# Designing a nanobody against a bacterial VOC domain-containing protein

The target is a bacterial VOC domain-containing protein: MPVVGIGGVFFRARDPKALLQWYQSHLGIMTTDDYQWRQAAGPTVFMPFSETTDYFPADKPWMMNFRVTELDALLASLRAAGIDVTTDAAWDTPETGRFARIIDPEGNPVELWEPPAA

The starting nanobody, numbered sequentially along its chain, is: DVQLQESGGGLVQAGGSLRLSCAASGSLSSFESVGWWRQAPGKEREFVARIWVLGRPDLADSVKGRFTISIDSAENTLALQMNRLKPEDTAVYYCFARGLDDYWGQGTQVTVSS

Folding the sequences together gives this model.
Amino acid sequence: MPVVGIGGVFFRARDPKALLQWYQSHLGIMTTDDYQWRQAAGPTVFMPFSETTDYFPADKPWMMNFRVTELDALLASLRAAGIDVTTDAAWDTPETGRFARIIDPEGNPVELWEPPAA
Amino acid sequence: DVQLQESGGGLVQAGGSLRLSCAASGSLSSFESVGWWRQAPGKEREFVARIWVLGRPDLADSVKGRFTISIDSAENTLALQMNRLKPEDTAVYYCFARGLDDYWGQGTQVTVSS
Repeated sequence: MPVVGIGGVFFRARDPKALLQWYQSHLGIMTTDDYQWRQAAGPTVFMPFSETTDYFPADKPWMMNFRVTELDALLASLRAAGIDVTTDAAWDTPETGRFARIIDPEGNPVELWEPPAA
Repeated sequence: DVQLQESGGGLVQAGGSLRLSCAASGSLSSFESVGWWRQAPGKEREFVARIWVLGRPDLADSVKGRFTISIDSAENTLALQMNRLKPEDTAVYYCFARGLDDYWGQGTQVTVSS
């Protein structure tokens, strides 16, 4: 079992410095000087979707889903910063947690997921 | 090879409730999505409700607030609770699972009388 985890996520950006700063400022993704981000432990879902899926836009080959704590506080902060947040009460259940969607400054969809309390 | 079997269809008065179930031969939590589609006579099959792999539900606008979708992990069944039914909800309801392949149930008839 030589593969033990995801070592990196790399994506194209028109302005990588500005985009990284956006993620740091608004989602709190704090990297070291060599761009390492130490995540909290937890499960990661690794699943290919059908190419005809409508879970995320057809012109995007992947979408990031971030595990979040205190989702309401994060959403309030994002809205105060002028970032459009998509929510739907029908998405949230005690069994599966809570969800929100945002779009980064370069049009990449991002899903935010607060898992149910352990 | 996954097999899906619906149950719970029938005749109900407008304003009433009905609960559909779908039993699966494989784990429902291993699919990209599992859900319900319906087809009224002379119409194309249309999306009703689904649950995505992380458990996030998704409902068609026409059923939001009236229908609830859930998975019973212990029984490995997908359920659709339908409240405040209208005659336009009359259709054959199909259980659907999407993973590496698509799987459809045989369908169960729901008829809502005025």

All structures and binding effects described here are predicted by computer, and none is measured in a laboratory.

## CDR2 and its neighbours in CDR1

What happens when the binder's CDR2 takes W to Y at position 52 and R to Y at position 56? Predicted affinity decreases relative to the starting design, which remains the template for further mutations. There, W52 rests against target F49 and Y55. Binder R56 lies against target Y55, W91 and F99 and forms a salt bridge with E111, despite the like charge of target R101 nearby. Tyrosine cannot make that bridge, but the variant has no reliable modelled pose, and neither mutation can be blamed alone.

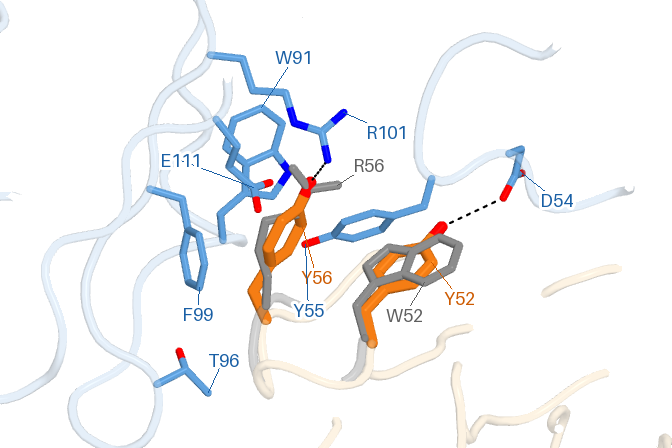
R to Y at position 56 and W to Y at position 52 near target Y55, W91, F99 and E111, with old side chains gray, new ones orange and target residues blue. In every panel, a dashed line is a polar contact in that particular model; the text counts only contacts that most of the models share.

How does G to M at position 55, also in CDR2, fare? Predicted affinity decreases sharply. The template's G55 hydrogen-bonds to target T96 through its backbone, while the variant cannot be placed with confidence. Glycine fits tight spaces and allows unusual backbone angles, so methionine may crowd the site or strain the loop.

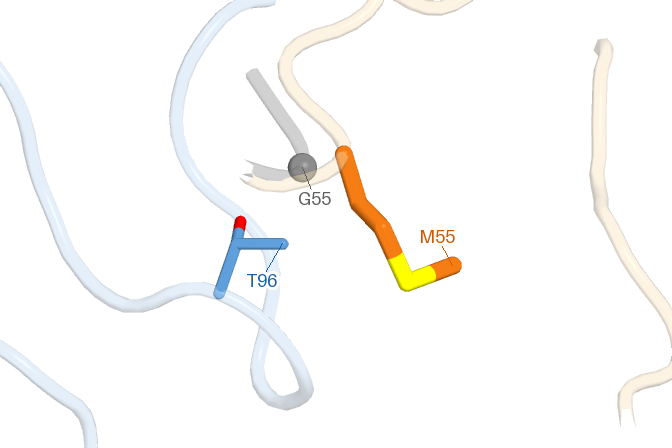
G to M at position 55, beside target T96.

What does E to L at position 32 do in CDR1? It brings a large decrease in predicted affinity. Binder E32 leans on target F49 and hydrogen-bonds to T53 and the backbone of S50. The variant's pose is uncertain, but a leucine side chain cannot form hydrogen bonds, which is a plausible reason for the loss.

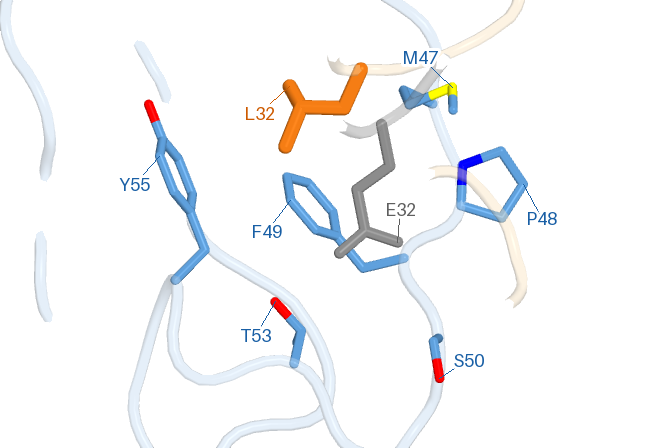
E to L at position 32, near target F49, S50 and T53.

What follows from R to K at position 50 with G to S at position 55? Predicted affinity decreases, and no dependable pose emerges. In the template's CDR2, R50 forms a salt bridge with target D54. Lysine keeps the charge with less reach, while serine adds a small side chain beside target T96. Either mutation could be responsible.

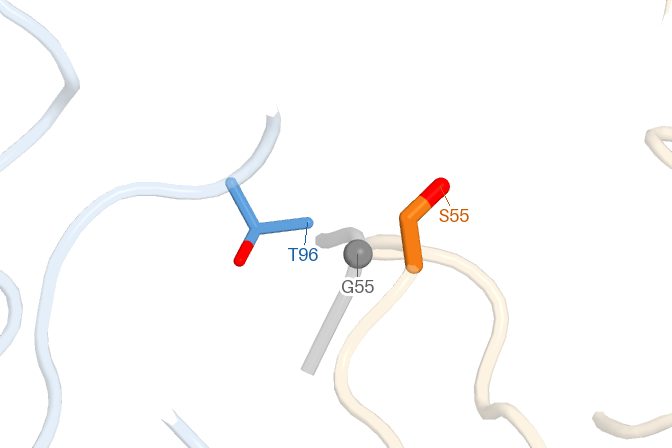
G to S at position 55, beside target T96.

How does the design respond to E to Y at position 32 with V to G at position 53? Predicted affinity decreases steeply. In the template, V53 of CDR2 sits on a hydrophobic patch formed by target V45, M47 and F49. Glycine leaves no side chain to cover it, and tyrosine replaces the carboxylate of binder E32 with a bulky ring. Both may hurt, though the new contacts cannot be modelled reliably.

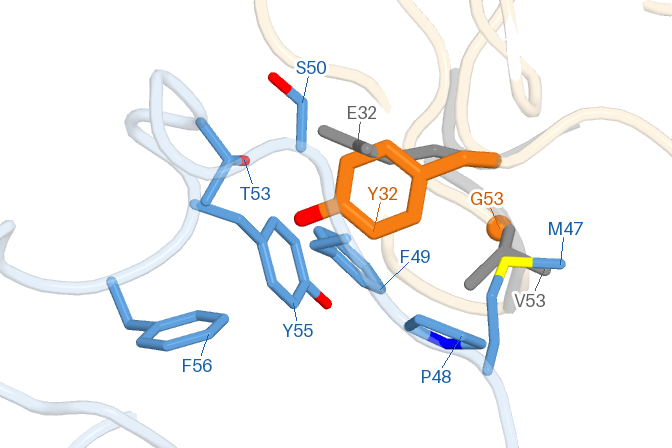
E to Y at position 32 and V to G at position 53, with the variant laid onto the template's pose near target M47, F49, S50 and T53.

What about S to A at position 30 with G to L at position 55? The decrease in predicted affinity is large, and the pose is unresolved. Binder S30, in CDR1, only grazes target M47. Leucine may cause the same trouble as methionine beside target T96, but this variant does not separate the two mutations.

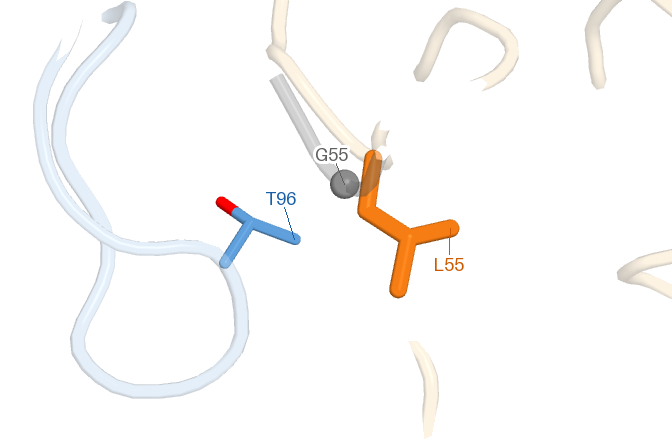
G to L at position 55, beside target T96.

What is the effect of E to F at position 32? Predicted affinity decreases greatly, with no trustworthy placement of the binder. A ring could in principle stack with target F49, but it cannot replace the hydrogen bonds to target S50 and T53. As with leucine, hydrophobic bulk seems a poor substitute for glutamate.

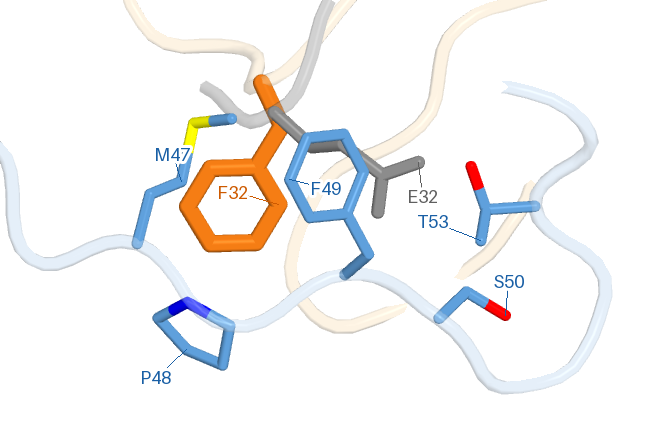
E to F at position 32, near target F49, S50 and T53.

## Around the target's hydrophobic patch

What comes of L to V at position 54 in CDR2? Predicted affinity increases, and this variant becomes the template. Binder L54 touches target V45, F99 and W113. The shorter V54 keeps the aromatic partners, both on strands, and gives up V45, while binder P57 gains contact with target T93. The smaller side chain may let the loop settle more comfortably.

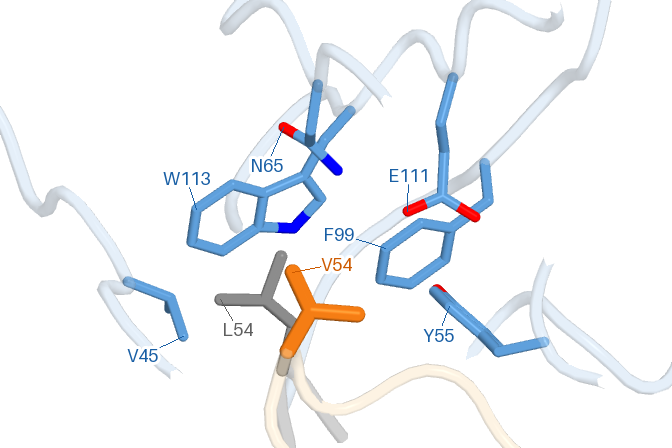
L to V at position 54, among target V45, F99 and W113.

And V to Y at position 53, next door? Predicted affinity decreases sharply. Valine fits against target V45, M47 and F49, whereas the tyrosine variant finds no convincing pose. This surface may have too little room for a ring, or no partner for its hydroxyl.

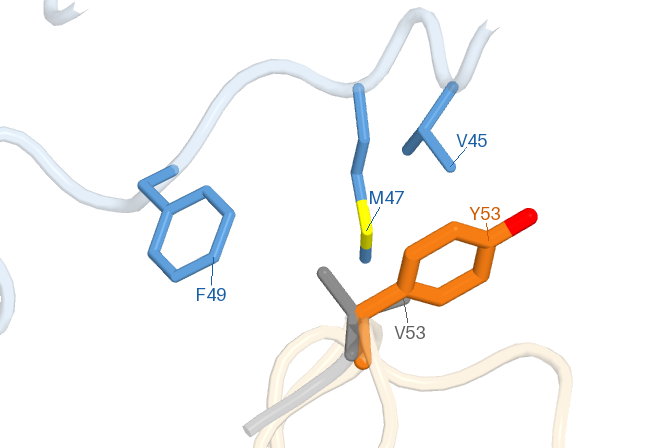
V to Y at position 53, facing target V45, M47 and F49.

How does E to Q at position 32 compare with the template? Predicted affinity decreases. Binder Q32 keeps the contact with target F49 and the hydrogen bond to the S50 backbone. It adds contact with target M47 and a further bond to S50, but loses the bond to T53. Since the two side chains are similar in shape, the charge or that lost bond probably matters more than the additions.

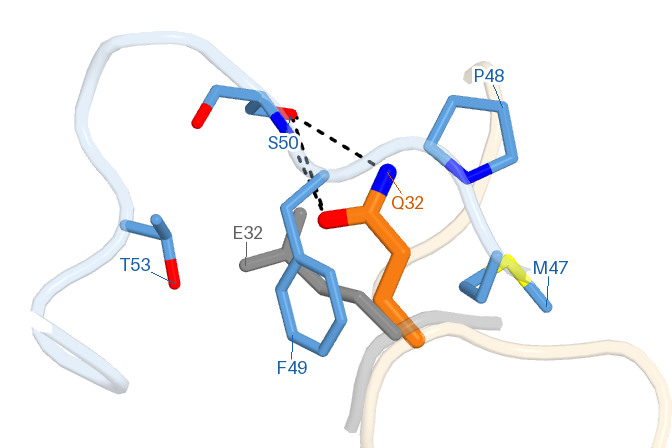
E to Q at position 32, near target M47, F49, S50 and T53.

## The target's helix and the rim of the interface

What does P to R at position 57 bring to CDR2? Predicted affinity increases, so the mutation joins V54 in the template. Proline rests against target W91 and T93 but has no backbone NH to donate. R57 makes a backbone-to-backbone hydrogen bond with target W91, in a helix, keeps touching T93 and hydrogen-bonds to T93 and T96. These polar contacts probably explain the gain. Elsewhere, binder V54 now reaches target V45, and binder W52 loses a contact with target D54.

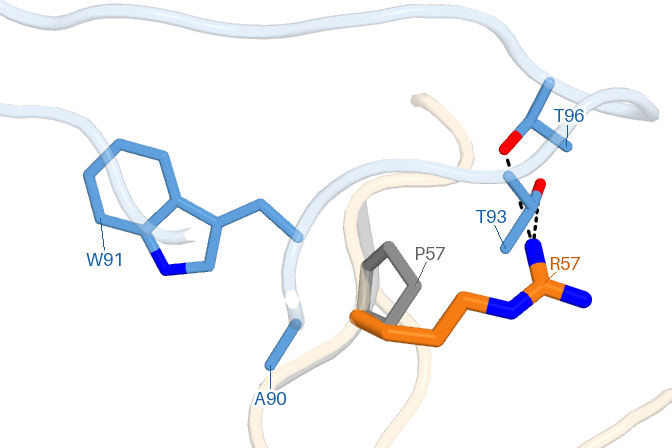
P to R at position 57, near target W91, T93 and T96.

What happens with L to F at position 59 in CDR2 and R to K at position 98 in CDR3? Predicted affinity increases, and both mutations enter the template. Binder L59 hardly reaches target A90, whereas the larger F59 lies against it. Binder K98 preserves arginine's hydrogen bond to target T52, and binder R57 gains packing against target W91. A closer fit to the helix is a reasonable explanation, but neither mutation is tested alone.

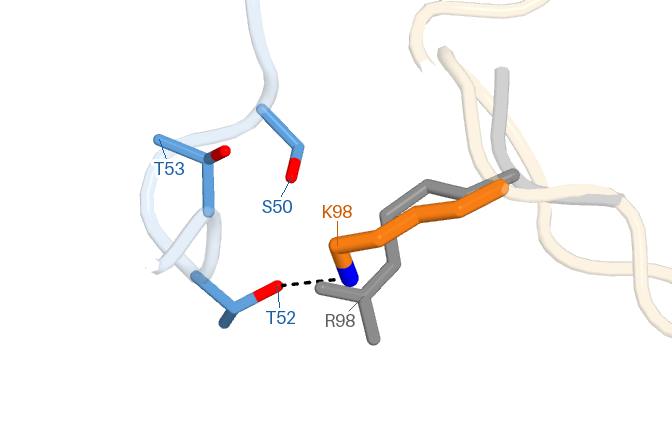
R to K at position 98, near target S50, T52 and T53.

What is the effect of S to A at position 29 in CDR1? Predicted affinity is essentially unchanged, and the template keeps its serine. Both side chains merely brush target M47, so the hydroxyl appears to contribute little.

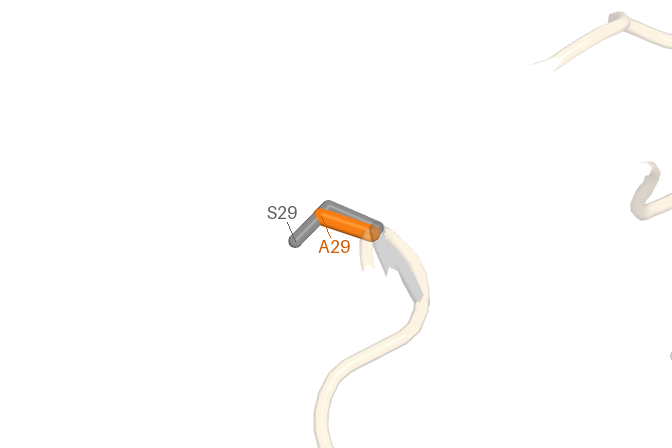
S to A at position 29, with no target residue close enough to be drawn.

How does R to A at position 57 fare? Predicted affinity decreases. Alanine retains the backbone hydrogen bond with target W91 but loses the packing against W91 and T93 and the hydrogen bonds to T93 and T96. This suggests that arginine's side chain contributes beyond what the backbone provides.

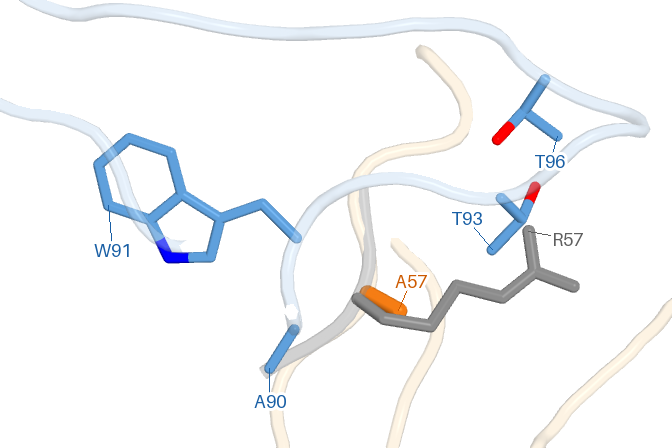
R to A at position 57, near target W91, T93 and T96.

## The tip of CDR2

What follows from V to W at position 53 with G to L at position 99? There is a large decrease in predicted affinity. Binder W53 touches target V45 and M47 but loses F49. Binder V54 trades target W113 for Y55, binder R57 loses its packing against target W91, and binder W52 picks up target D54. Position 99, in CDR3, only skims target S50 before and after. The large ring probably displaces CDR2, consistent with the tyrosine variant, although the leucine may also contribute.

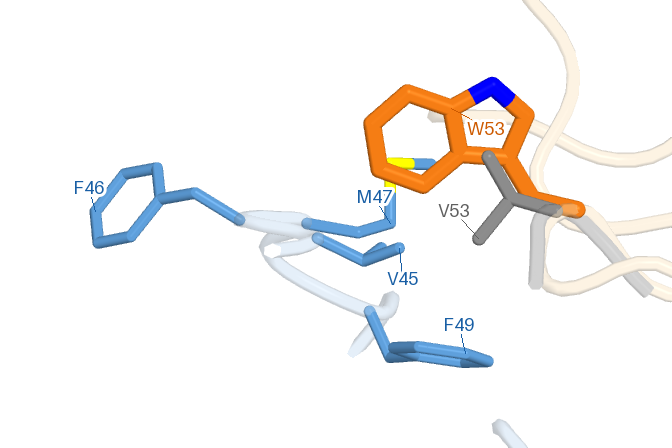
V to W at position 53, facing target V45, M47 and F49.

What about S to D at position 30 with G to D at position 55? Predicted affinity decreases steeply. Binder D30, like serine, scarcely meets target M47. Binder D55 presses against target T96 without glycine's backbone hydrogen bond. Binder R57 also loses packing against target W91, while framework K64 gains contact with target A90. The lost bond fits a need for glycine at position 55, though the added charges could matter too.

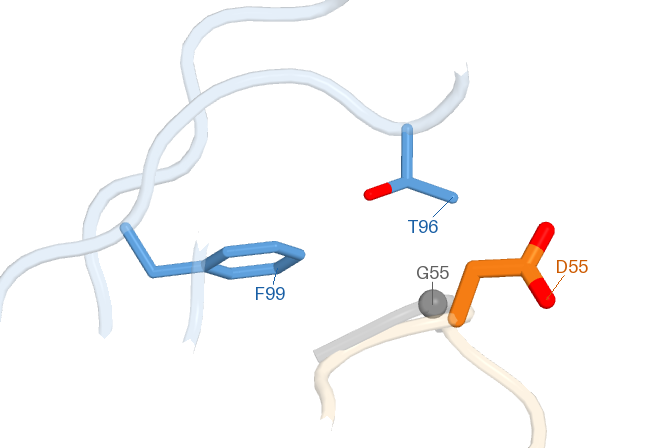
G to D at position 55, near target T96 and F99.

What comes of V to L at position 54 with R to P at position 57, restoring the starting residues there? Predicted affinity decreases greatly, and the template stands. Binder L54 touches target V45, F99 and W113 just as valine does, so its contacts do not explain the result. Binder P57 still rests on target W91 but loses the packing against T93 and the hydrogen bonds to W91, T93 and T96, which probably accounts for part of the drop.

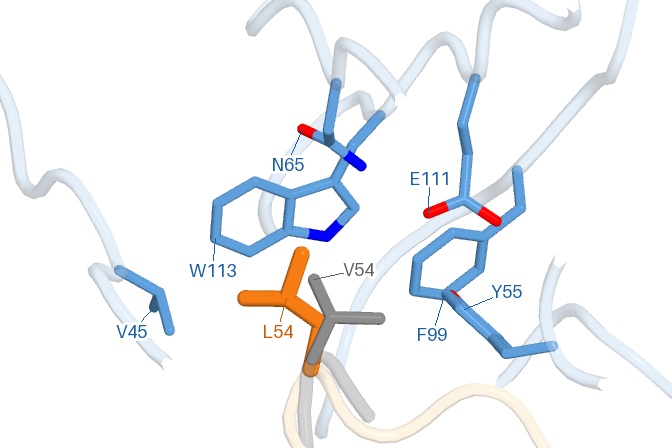
V to L at position 54, among target V45, F99 and W113.

## The whole interface

The best design carries L to V at position 54, P to R at position 57, L to F at position 59 and R to K at position 98. Its predicted affinity is far higher than that of the starting design, and its interface is modelled with confidence.

Its sequence is: DVQLQESGGGLVQAGGSLRLSCAASGSLSSFESVGWWRQAPGKEREFVARIWVVGRRDFADSVKGRFTISIDSAENTLALQMNRLKPEDTAVYYCFAKGLDDYWGQGTQVTVSS

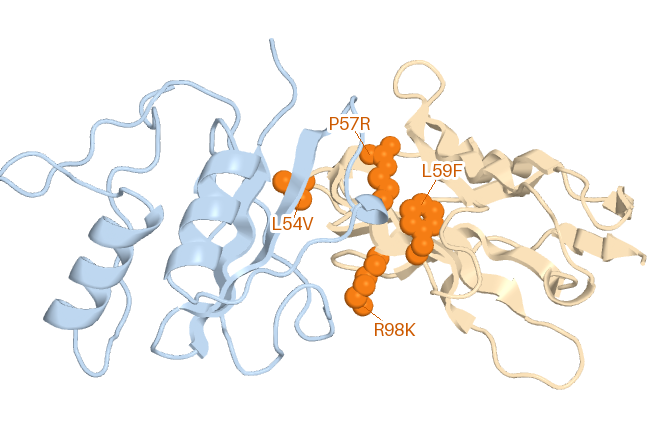
The final complex, with the target pale blue, the binder pale orange and side chains that differ from the start as orange spheres.

The predictions favor an interface carried mainly by CDR2. Compact hydrophobic side chains, here valines, suit binder positions 53 and 54, which together cover target V45, M47, F49, F99 and W113. Glycine at position 55 bonds to target T96 through its backbone, and arginine at position 57 offers both backbone and side-chain hydrogen bonds around target W91, T93 and T96. In CDR1, glutamate at position 32 is preferred for the target loop at S50 and T53.

The favored design also keeps aromatic W52 against target F49 and Y55, and salt bridges from binder R50, R56 and K64 to target D54, E111 and D88, respectively, though none of these positions is tested alone. Binder F59 and K98 are favored as a pair.

The predictions argue against large rings at binder position 53, any of the tested side chains at position 55, proline or alanine at position 57, and uncharged replacements at position 32, especially hydrophobic or aromatic ones.